The target is a limonene-1,2-epoxide hydrolase domain-containing protein from Pseudomonadota: MTRAPFDIIREFLDAWSTGPEPLEKAIRDLFRADTEWINMGLSKTVGPDQALAMGAKFEAAMGYAKITVETLHIAANGNVVLTERMDRLIAADGREIGAFALAGIFELDHDGKLIRWRDYTDPSAVAAIRGH

The starting antibody Fv, with heavy (HC) and light (LC) chains each numbered sequentially, is: VH: QVQLVQSGAEVKKPGASVKVSCKASGYNFKTYAMEWVRQAPRQGLEWMGEIGISRVPHRLNQKFKDRVTMTRDTSTSTVYMELSSLRSEDTAVYYCARDSGFSGFDYWGQGTLVTVSS VL: DIVMTQTPLSLSVTPGQPASISCRSSQSLEELFGFKLLYWYLHKPGQPPQLLIYEVSNRASGVPDRFSGSGSGTDFTLKISRVEAEDVGVYYCMQYLADPLTFGGGTKVEIK

The two are predicted to dock like this:
């Protein structure tokens, strides 16, 4: 079943805000074994297992229970989806630990699976949260 | 107080298996990963793998890929490492260690001596 | 695998004198999300290893301020400003950048 790339990515990003189990399913459904997820200048993973492992380590290091994703702008050009987002780290008690303003590029294949995901953010935003 | 208490020493023959337990207390067991590290006689520390939180696949040192099984039981706050097809070079002290993101291995079990002798 | 090379293999130190341990990685230890992925452990006789320094330079809880870590890229150093009898043991660096996680070969510190 072929959905528009715009809708595939919007639904994927919305799953982040629902919690870890829906997020895990969303990652496994969208990612190929060779999907590259790149946080420019910060990290890179290949495939869903590395992505989930990196996420778990970041979660543990920062002390959040979930990430909420607020999509500010989204546009598609064929199988490439461009986003501007505010991603927020939310503690178990609902407190916002920190936030990242970022732009993301998603490249999909013809089957609607993710080839590559590149996120761009200010590296000092990560430092500020750790230093809080 | 955080504590990791491991099962007792074992003597095994080549080809057998050993299952070492590590019981955790004093912290929220479900939010931390557990690492397994061994030290053979007169040698340094060697990482064997990590069992992550429940929804995340565990990671193994490829050296042990077909011989190591790691499991966890949240109801008893216990992790297990099973090493099969034992060889004499598997004689070592086996440690569990707690891991929290990128903070390092902050608490270690007392170690379990496994001796493999023919 | 990232190879971690420690020097010296052993140190015999007069009490109260400084000690310095070098750890070199076979490739640059790039940061992940600003996390500096180099750690130091102390393995005292009769005890399990203990975390001494995390992220290159941060002392773990309860570690005295005579211990300090530094370095970047491929070269890292642990310093003890004044060695005491309780500091005897084998010191290990560890990299957390790439699987498998790897330790240095160890540096044995003794009091003479």
């Amino acid at each position: 079943m072929t959905r528009a790339p715009f809708d595939i990515i919007r639904e994927f990003l919305d799953a982040w805000s629902t919690g870890p189990e829906p997020l895990e399913k969303a990652i496994r459904d969208l990612f190929r074994a060779d999907t590259e997820w790149i946080n420019m200048g910060l990290s890179k993973t290949v495939g869903p297992d590395q992505a989930l492992a990196m996420g778990a380590k970041f979660e543990a290091a920062m002390g959040y229970a979930k990430i909420t994703v607020e999509t500010l702008h989204i546009a598609a050009n064929g199988n490439v989806v461009l986003t501007e987002r505010m991603d927020r780290l939310i503690a178990a008690d609902g407190r916002e630990i920190g936030a990242f303003a970022l732009a993301g590029i998603f490249e999909l294949d013809h089957d609607g699976k993710l080839i590559r995901w590149r996120d761009y953010t200010d590296p000092s935003a990560v430092a500020a949260i750790r230093g809080h | 107080q955080v504590q990791l208490v491991q099962s007792g020493a074992e003597v095994k023959k080549p080809g057998a298996s050993v299952k070492v337990s590590c019981k955790a207390s004093g912290y929220n067991f479900k939010t931390y990963a557990m690492e397994w590290v061994r030290q053979a006689p007169r040698q340094g520390l060697e990482w064997m793998g990590e069992i992550g939180i429940s929804r995340v696949p565990h990671r193994l040192n490829q050296k042990f890929k077909d011989r190591v099984t790691m499991t966890r039981d949240t109801s008893t706050s216990t992790v297990y490492m099973e090493l099969s097809s034992l060889r004499s070079e598997d004689t070592a002290v086996y440690y569990c260690a707690r891991d929290s993101g990128f903070s390092g291995f902050d608490y270690w079990g007392q170690g379990t001596l496994v001796t493999v002798s023919s | 695998d990232i190879v971690m090379t420690q020097t010296p293999l052993s140190l015999s130190v007069t009490p109260g004198q400084p000690a310095s341990i070098s750890c070199r990685s076979s490739q640059s230890l790039e940061e992940l999300f600003g996390f500096k992925l180099l750690y130091w452990y102390l393995h005292k006789p009769g005890q399990p290893p203990q975390l001494l320094i995390y992220e290159v330079s941060n002392r773990a809880s309860g570690v005295p301020d005579r211990f300090s870590g530094s370095g970047s890229g491929t070269d890292f150093t642990l310093k003890i400003s004044r060695v005491e009898a309780e500091d005897v043991g084998v010191y290990y660096c560890m990299q957390y950048l790439a699987d498998p996680l790897t330790f240095g070969g160890g540096t044995k510190v003794e009091i003479k």

All structures and binding outcomes here come from computation, not experiment.

## Design 1: HC 103

What does HC p.Ser103Leu do at a CDR-H3 position with no steady target contact?

Predicted affinity increases, and this becomes the parent sequence. HC Leu103 rests against target Ala61, while neighboring HC Phe102 gains target Met54 and Phe58, and HC Arg55 reaches target Glu24. Leucine probably extends a nonpolar patch against the target helix.

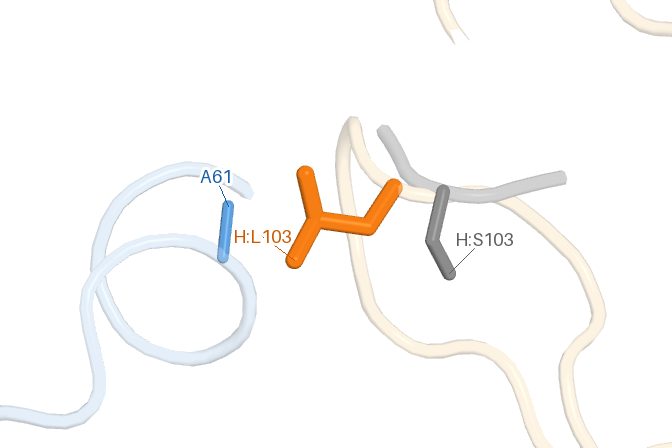
HC p.Ser103Leu beside target Ala61, with the old side chain gray, the new one orange and the target blue. The close-ups each come from a single predicted structure, whose polar contacts are dashed; the discussion ignores those that don't recur across predictions.

## Design 2: HC 102 and 103, LC 33

How do HC p.Phe102Tyr, HC p.Leu103Ile and LC p.Phe33Ser fare together? HC Phe102 touches target Met54, Lys57 and Phe58, and HC Leu103 touches Ala61. In CDR-L1, LC Phe33 contacts target Asn39, Leu42, Ser43, Met54 and Phe58, with a backbone hydrogen bond to Leu42.

The design is predicted to bind far worse, so the parent sequence stays. HC Ile103 keeps target Ala61, but HC Tyr102 loses Met54 and LC Ser33 only grazes the target. Lost hydrophobic packing is a likely cause, though no replacement is isolated.

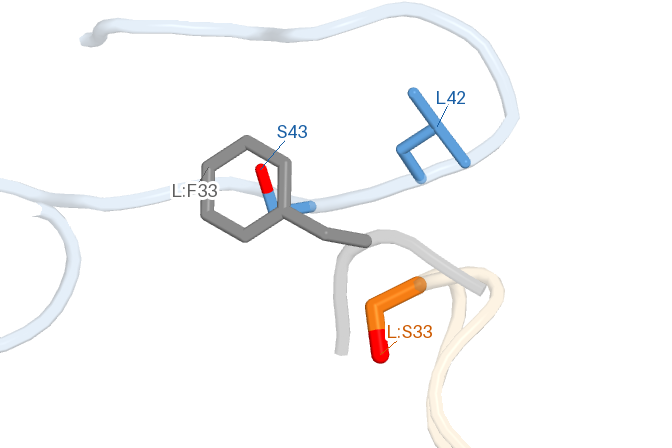
LC p.Phe33Ser near target Leu42 and Ser43, with the old binder overlaid on the new pose.

## Design 3: HC 100 and 102, LC 31

What if HC p.Phe102Tyr comes with HC p.Ser100Thr and LC p.Glu31Asp? HC Phe102 lies against the target helix, HC Ser100 brushes target Ala60 and Ala61, and LC Glu31 brushes Leu42.

This design is far inferior by the score and is dropped. It has no reliable pose, so contacts cannot explain why such conservative replacements cost so much.

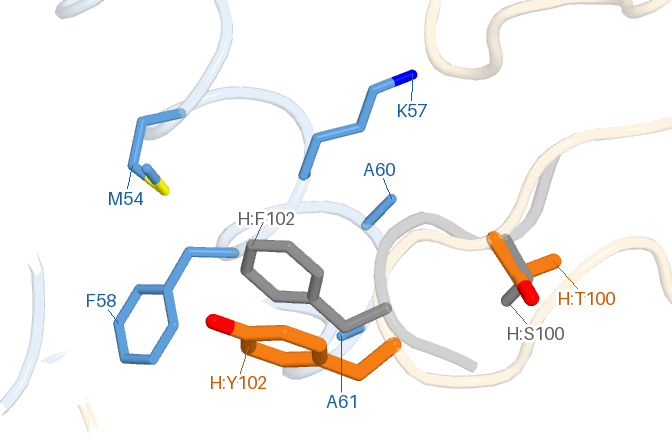
HC p.Phe102Tyr and p.Ser100Thr overlaid on the parent pose, near target Met54, Lys57, Phe58, Ala60 and Ala61.

## Design 4: LC 33 and 35

What follows from LC p.Phe33Glu and LC p.Phe35Arg? LC Phe33 spans the target's Leu42 strand and Phe58 helix, while LC Phe35 contacts target Phe58, Ala61 and Arg130.

Predicted affinity decreases, and neither is kept. The pose shifts, leaving LC Glu33 just brushing target Gly41 and LC Arg35 brushing Leu42. Charged side chains probably suit this largely nonpolar surface poorly.

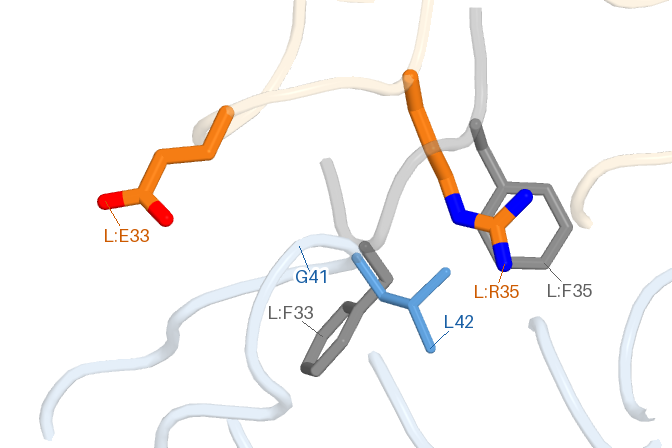
LC p.Phe33Glu and p.Phe35Arg near target Gly41 and Leu42, with the old binder overlaid on the new pose.

## Design 5: HC 55, LC 32 and 35

How about HC p.Arg55His, LC p.Leu32Trp and LC p.Phe35Gln? In CDR-H2, HC Arg55 touches target Glu24, hydrogen-bonds through its backbone to Arg28 and forms a salt bridge with Glu59. LC Leu32 meets target Ser43 and Met54, and LC Phe35 meets Phe58, Ala61 and Arg130.

This is expected to be a much weaker binder and is set aside. Its placement is uncertain, so the lost charge, added bulk and missing phenyl ring are only possible causes.

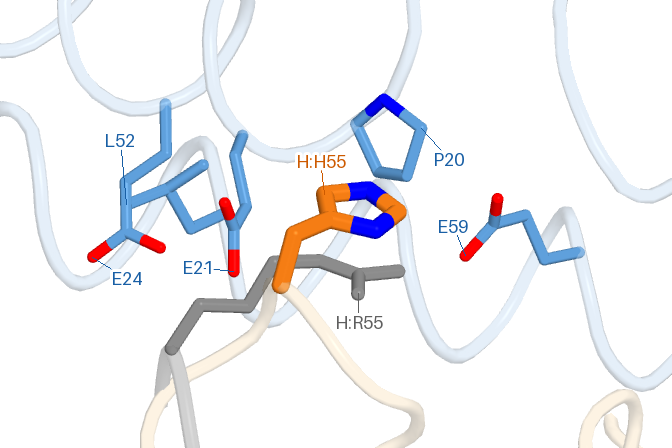
HC p.Arg55His with target Pro20, Glu21, Glu24, Leu52 and Glu59.

## Design 6: LC 35

What happens when LC p.Phe35Glu alone replaces the ring against target Phe58, Ala61 and Arg130?

The design underperforms in silico, and the parent sequence stands. Rather than pairing with target Arg130, LC Glu35 only skims Leu42, Ser43 and Met54, and contacts elsewhere rearrange. This suggests that the position needs packing more than a complementary charge.

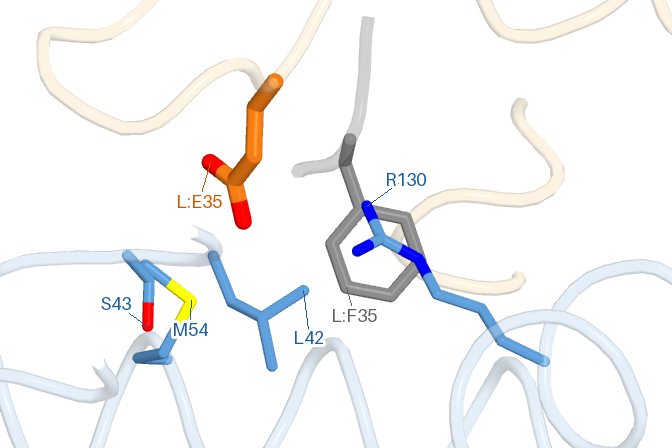
LC p.Phe35Glu with target Leu42, Ser43, Met54 and Arg130, the old binder overlaid on the new pose.

## Design 7: HC 31, LC 33

What comes of pairing HC p.Thr31Lys with LC p.Phe33Leu? HC Thr31, in CDR-H1, has no steady partner, while LC Phe33 bridges the target's strand and helix.

The pair is predicted to bind better and enters the parent sequence. HC Lys31 forms a salt bridge with target Glu59 and a hydrogen bond to the Tyr64 backbone. LC Leu33 retains the backbone bond to target Leu42 and packing against Ser43, Met54 and Phe58. Leucine apparently suffices there while lysine adds a charge pair, though their contributions cannot be separated.

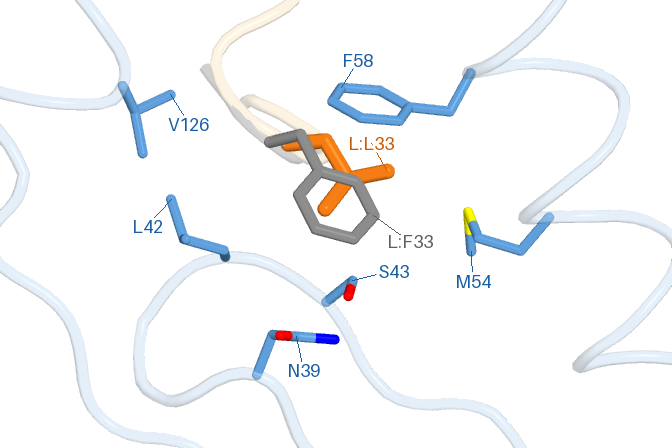
LC p.Phe33Leu among target Asn39, Leu42, Ser43, Met54, Phe58 and Val126.

## Design 8: HC 59

What does HC p.Arg59Tyr do, given that this CDR-H2 arginine sits near another positive charge, target Lys57?

Predicted affinity decreases sharply, so arginine stays. No dependable pose emerges. Removing a like charge might be expected to relieve repulsion, and the contacts do not explain the result.

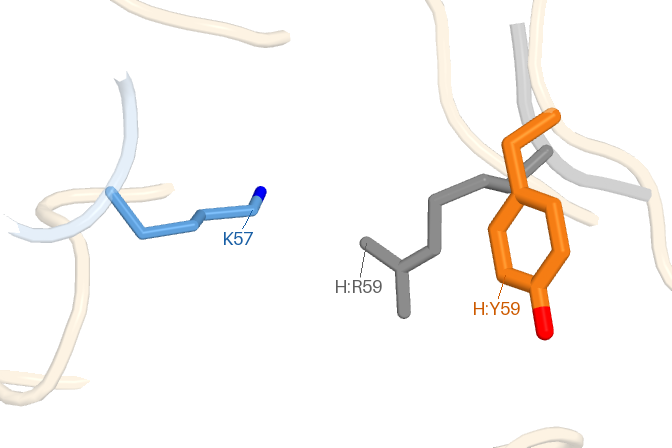
HC p.Arg59Tyr overlaid on the parent pose beside target Lys57.

## Design 9: HC 33

Does HC p.Ala33Ser matter at a CDR-H1 position without a lasting target contact?

Predicted affinity is essentially unchanged, and the parent sequence keeps alanine. Serine finds no steady partner either, which probably explains why its hydroxyl makes little difference.

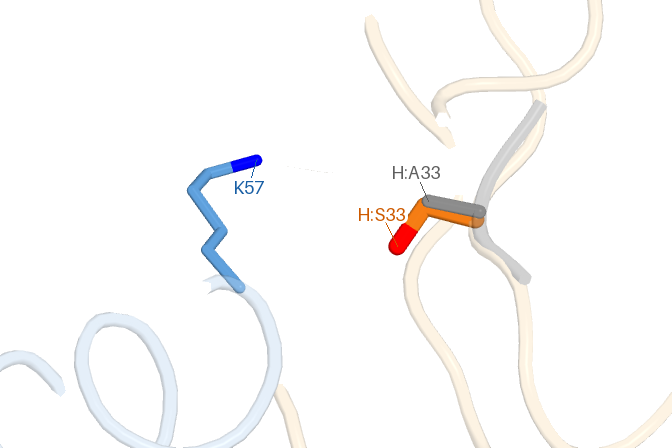
HC p.Ala33Ser with target Lys57.

## Design 10: HC 99, LC 33 and 34

What is the effect of HC p.Asp99Glu, LC p.Leu33Asn and LC p.Gly34Trp? HC Asp99 forms a salt bridge with target Lys57, LC Leu33 contacts Leu42, Ser43, Met54 and Phe58, and the LC Gly34 backbone bonds to target Arg130.

The design underperforms badly in silico and is discarded. It cannot be placed with confidence. A longer acid, a polar group on a nonpolar patch or a large ring replacing glycine could each disturb the fit.

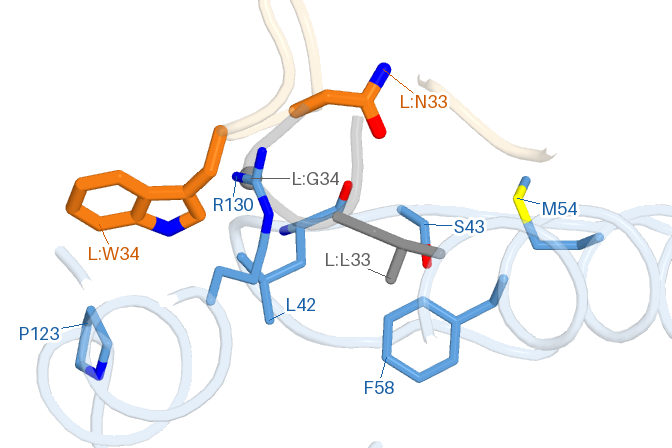
LC p.Leu33Asn and p.Gly34Trp overlaid on the parent pose, near target Leu42, Ser43, Met54, Phe58, Pro123 and Arg130.

## Design 11: HC 50 and 102

How do HC p.Glu50Asp and HC p.Phe102Trp fare? Both original residues meet target Lys57: HC Glu50 by a salt bridge, and HC Phe102 by packing that extends to Met54 and Phe58.

The pair is predicted to bind much worse and is not retained. No trustworthy pose is available, but a shorter acid might miss the lysine, and a larger ring might alter the fit around it.

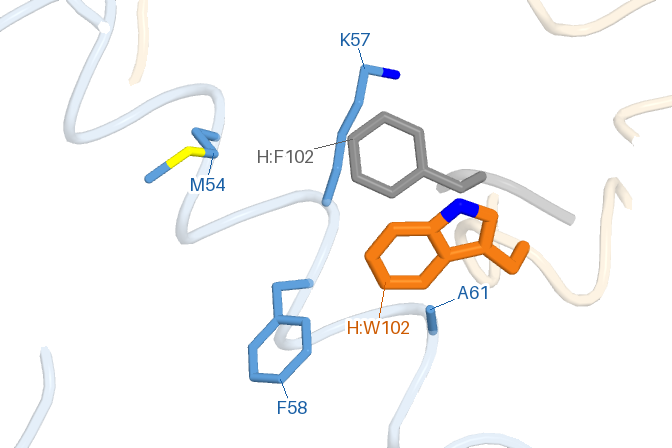
HC p.Phe102Trp with target Met54, Lys57, Phe58 and Ala61.

## Design 12: HC 100

What does HC p.Ser100Arg do where the CDR-H3 serine only grazes target Ala60 and Ala61?

It outperforms the parent sequence in silico and is carried forward. HC Arg100 hydrogen-bonds to the backbones of both alanines, although LC Leu32 loses its packing against target Ser43. Arginine's long, positive side chain plausibly suits the exposed carbonyls near the end of the helix.

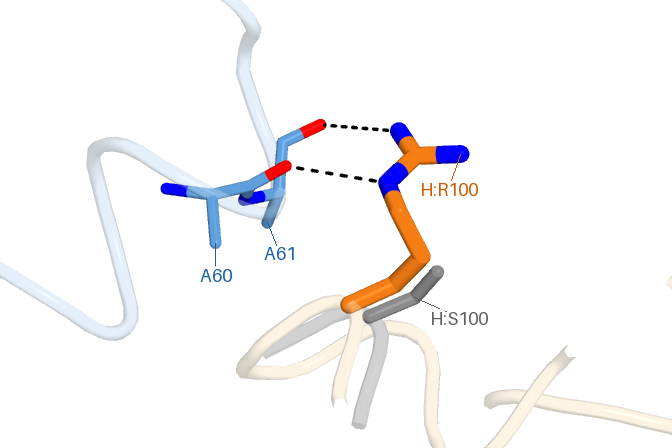
HC p.Ser100Arg beside target Ala60 and Ala61.

## Design 13: HC 53 and 59, LC 32

What about HC p.Ile53Pro, HC p.Arg59Lys and LC p.Leu32Ile? HC Ile53 rests on target Ala56, HC Arg59 lies near Lys57, and LC Leu32 now only skims Leu42 and Met54.

The combination is superior by the score and becomes the parent sequence. LC Ile32 settles against target Met54, HC Pro53 scarcely reaches Ala56, and HC Lys59 remains near Lys57. Closer packing on the methionine may help, but no single replacement can take the credit.

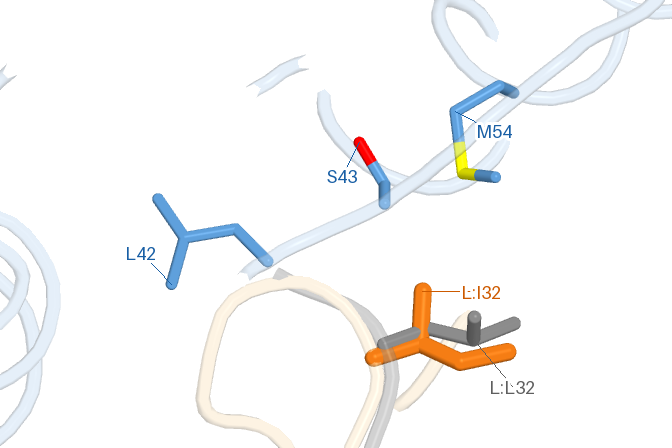
LC p.Leu32Ile with target Leu42, Ser43 and Met54.

## Design 14: LC 32 and 35

What results from LC p.Ile32Val and LC p.Phe35Gln? LC Ile32 touches target Met54, and LC Phe35 covers Phe58, Ala61, Met62 and Arg130.

This is expected to be a far weaker binder, and neither replacement is kept. LC Val32 has no steady contact, LC Gln35 retains only target Arg130, and LC Gly34 loses its hydrogen bond. Both replacements remove nonpolar surface, probably loosening CDR-L1's hold.

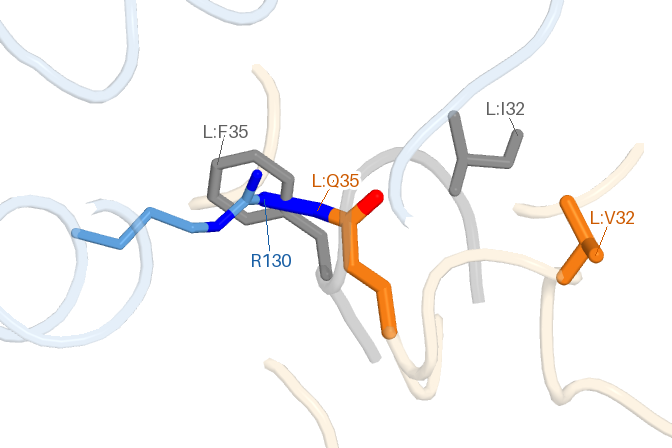
LC p.Phe35Gln and p.Ile32Val with target Arg130, the old binder overlaid on the new pose.

## Design 15: HC 50, 57 and 102

Where do HC p.Glu50Ser, HC p.Pro57Leu and HC p.Phe102Trp lead? HC Glu50 pairs with target Lys57, HC Pro57 touches Asp49, and HC Phe102 contacts Met54, Lys57 and Phe58.

Predicted affinity decreases, leaving the parent sequence in place. HC Trp102 keeps the same partners and HC Leu57 meets target Ala56 and Lys57, but HC Ser50 has no steady contact and HC Arg55 loses target Glu24 and Arg28. The missing salt bridge is a plausible cause, though it is not tested alone.

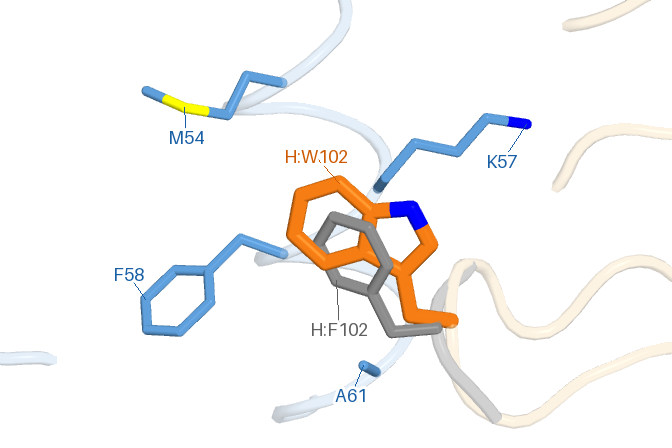
HC p.Phe102Trp beside target Met54, Lys57, Phe58 and Ala61.

## What does this target want from a binder?

Design 13 is the best overall and is predicted to bind far better than the start. It carries HC p.Thr31Lys, p.Ile53Pro, p.Arg59Lys, p.Ser100Arg and p.Ser103Leu, with LC p.Leu32Ile and p.Phe33Leu.

Its sequence is: VH: QVQLVQSGAEVKKPGASVKVSCKASGYNFKKYAMEWVRQAPRQGLEWMGEIGPSRVPHKLNQKFKDRVTMTRDTSTSTVYMELSSLRSEDTAVYYCARDRGFLGFDYWGQGTLVTVSS VL: DIVMTQTPLSLSVTPGQPASISCRSSQSLEEILGFKLLYWYLHKPGQPPQLLIYEVSNRASGVPDRFSGSGSGTDFTLKISRVEAEDVGVYYCMQYLADPLTFGGGTKVEIK

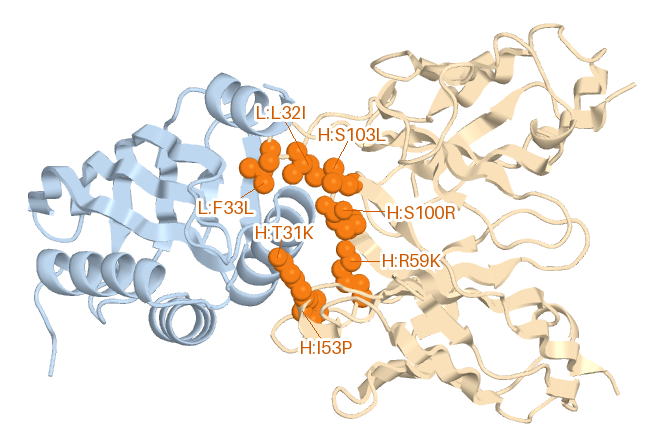
The final complex, with the target pale blue, the binder pale orange and side chains that differ from the start as orange spheres.

The predictions favor hydrophobic cover over target Met54, Phe58, Ala61 and Met62, supplied by HC Phe102, HC Leu103, LC Ile32, LC Phe35 and leucine or phenylalanine at LC 33. Single replacements support HC Leu103 and LC Phe35 most directly.

Around that patch, the favored designs pair HC Glu50 and Asp99 with target Lys57, which LC Tyr96 also hydrogen-bonds. LC Glu55 and the LC Gly34 backbone hold target Arg130. Positive side chains suit the rim: HC Arg100 at the target Ala60 backbone, HC Lys31 by Glu59 and HC Arg55 by Glu24. Arginine or lysine also fits HC 59, despite the nearby like charge.

The predictions argue against polar or charged residues at LC 33 and 35, and against tyrosine at HC 59. Designs that enlarge HC Phe102 or LC Gly34, or alter HC Glu50 or Asp99, are also predicted to bind worse, although those replacements appear only in combinations.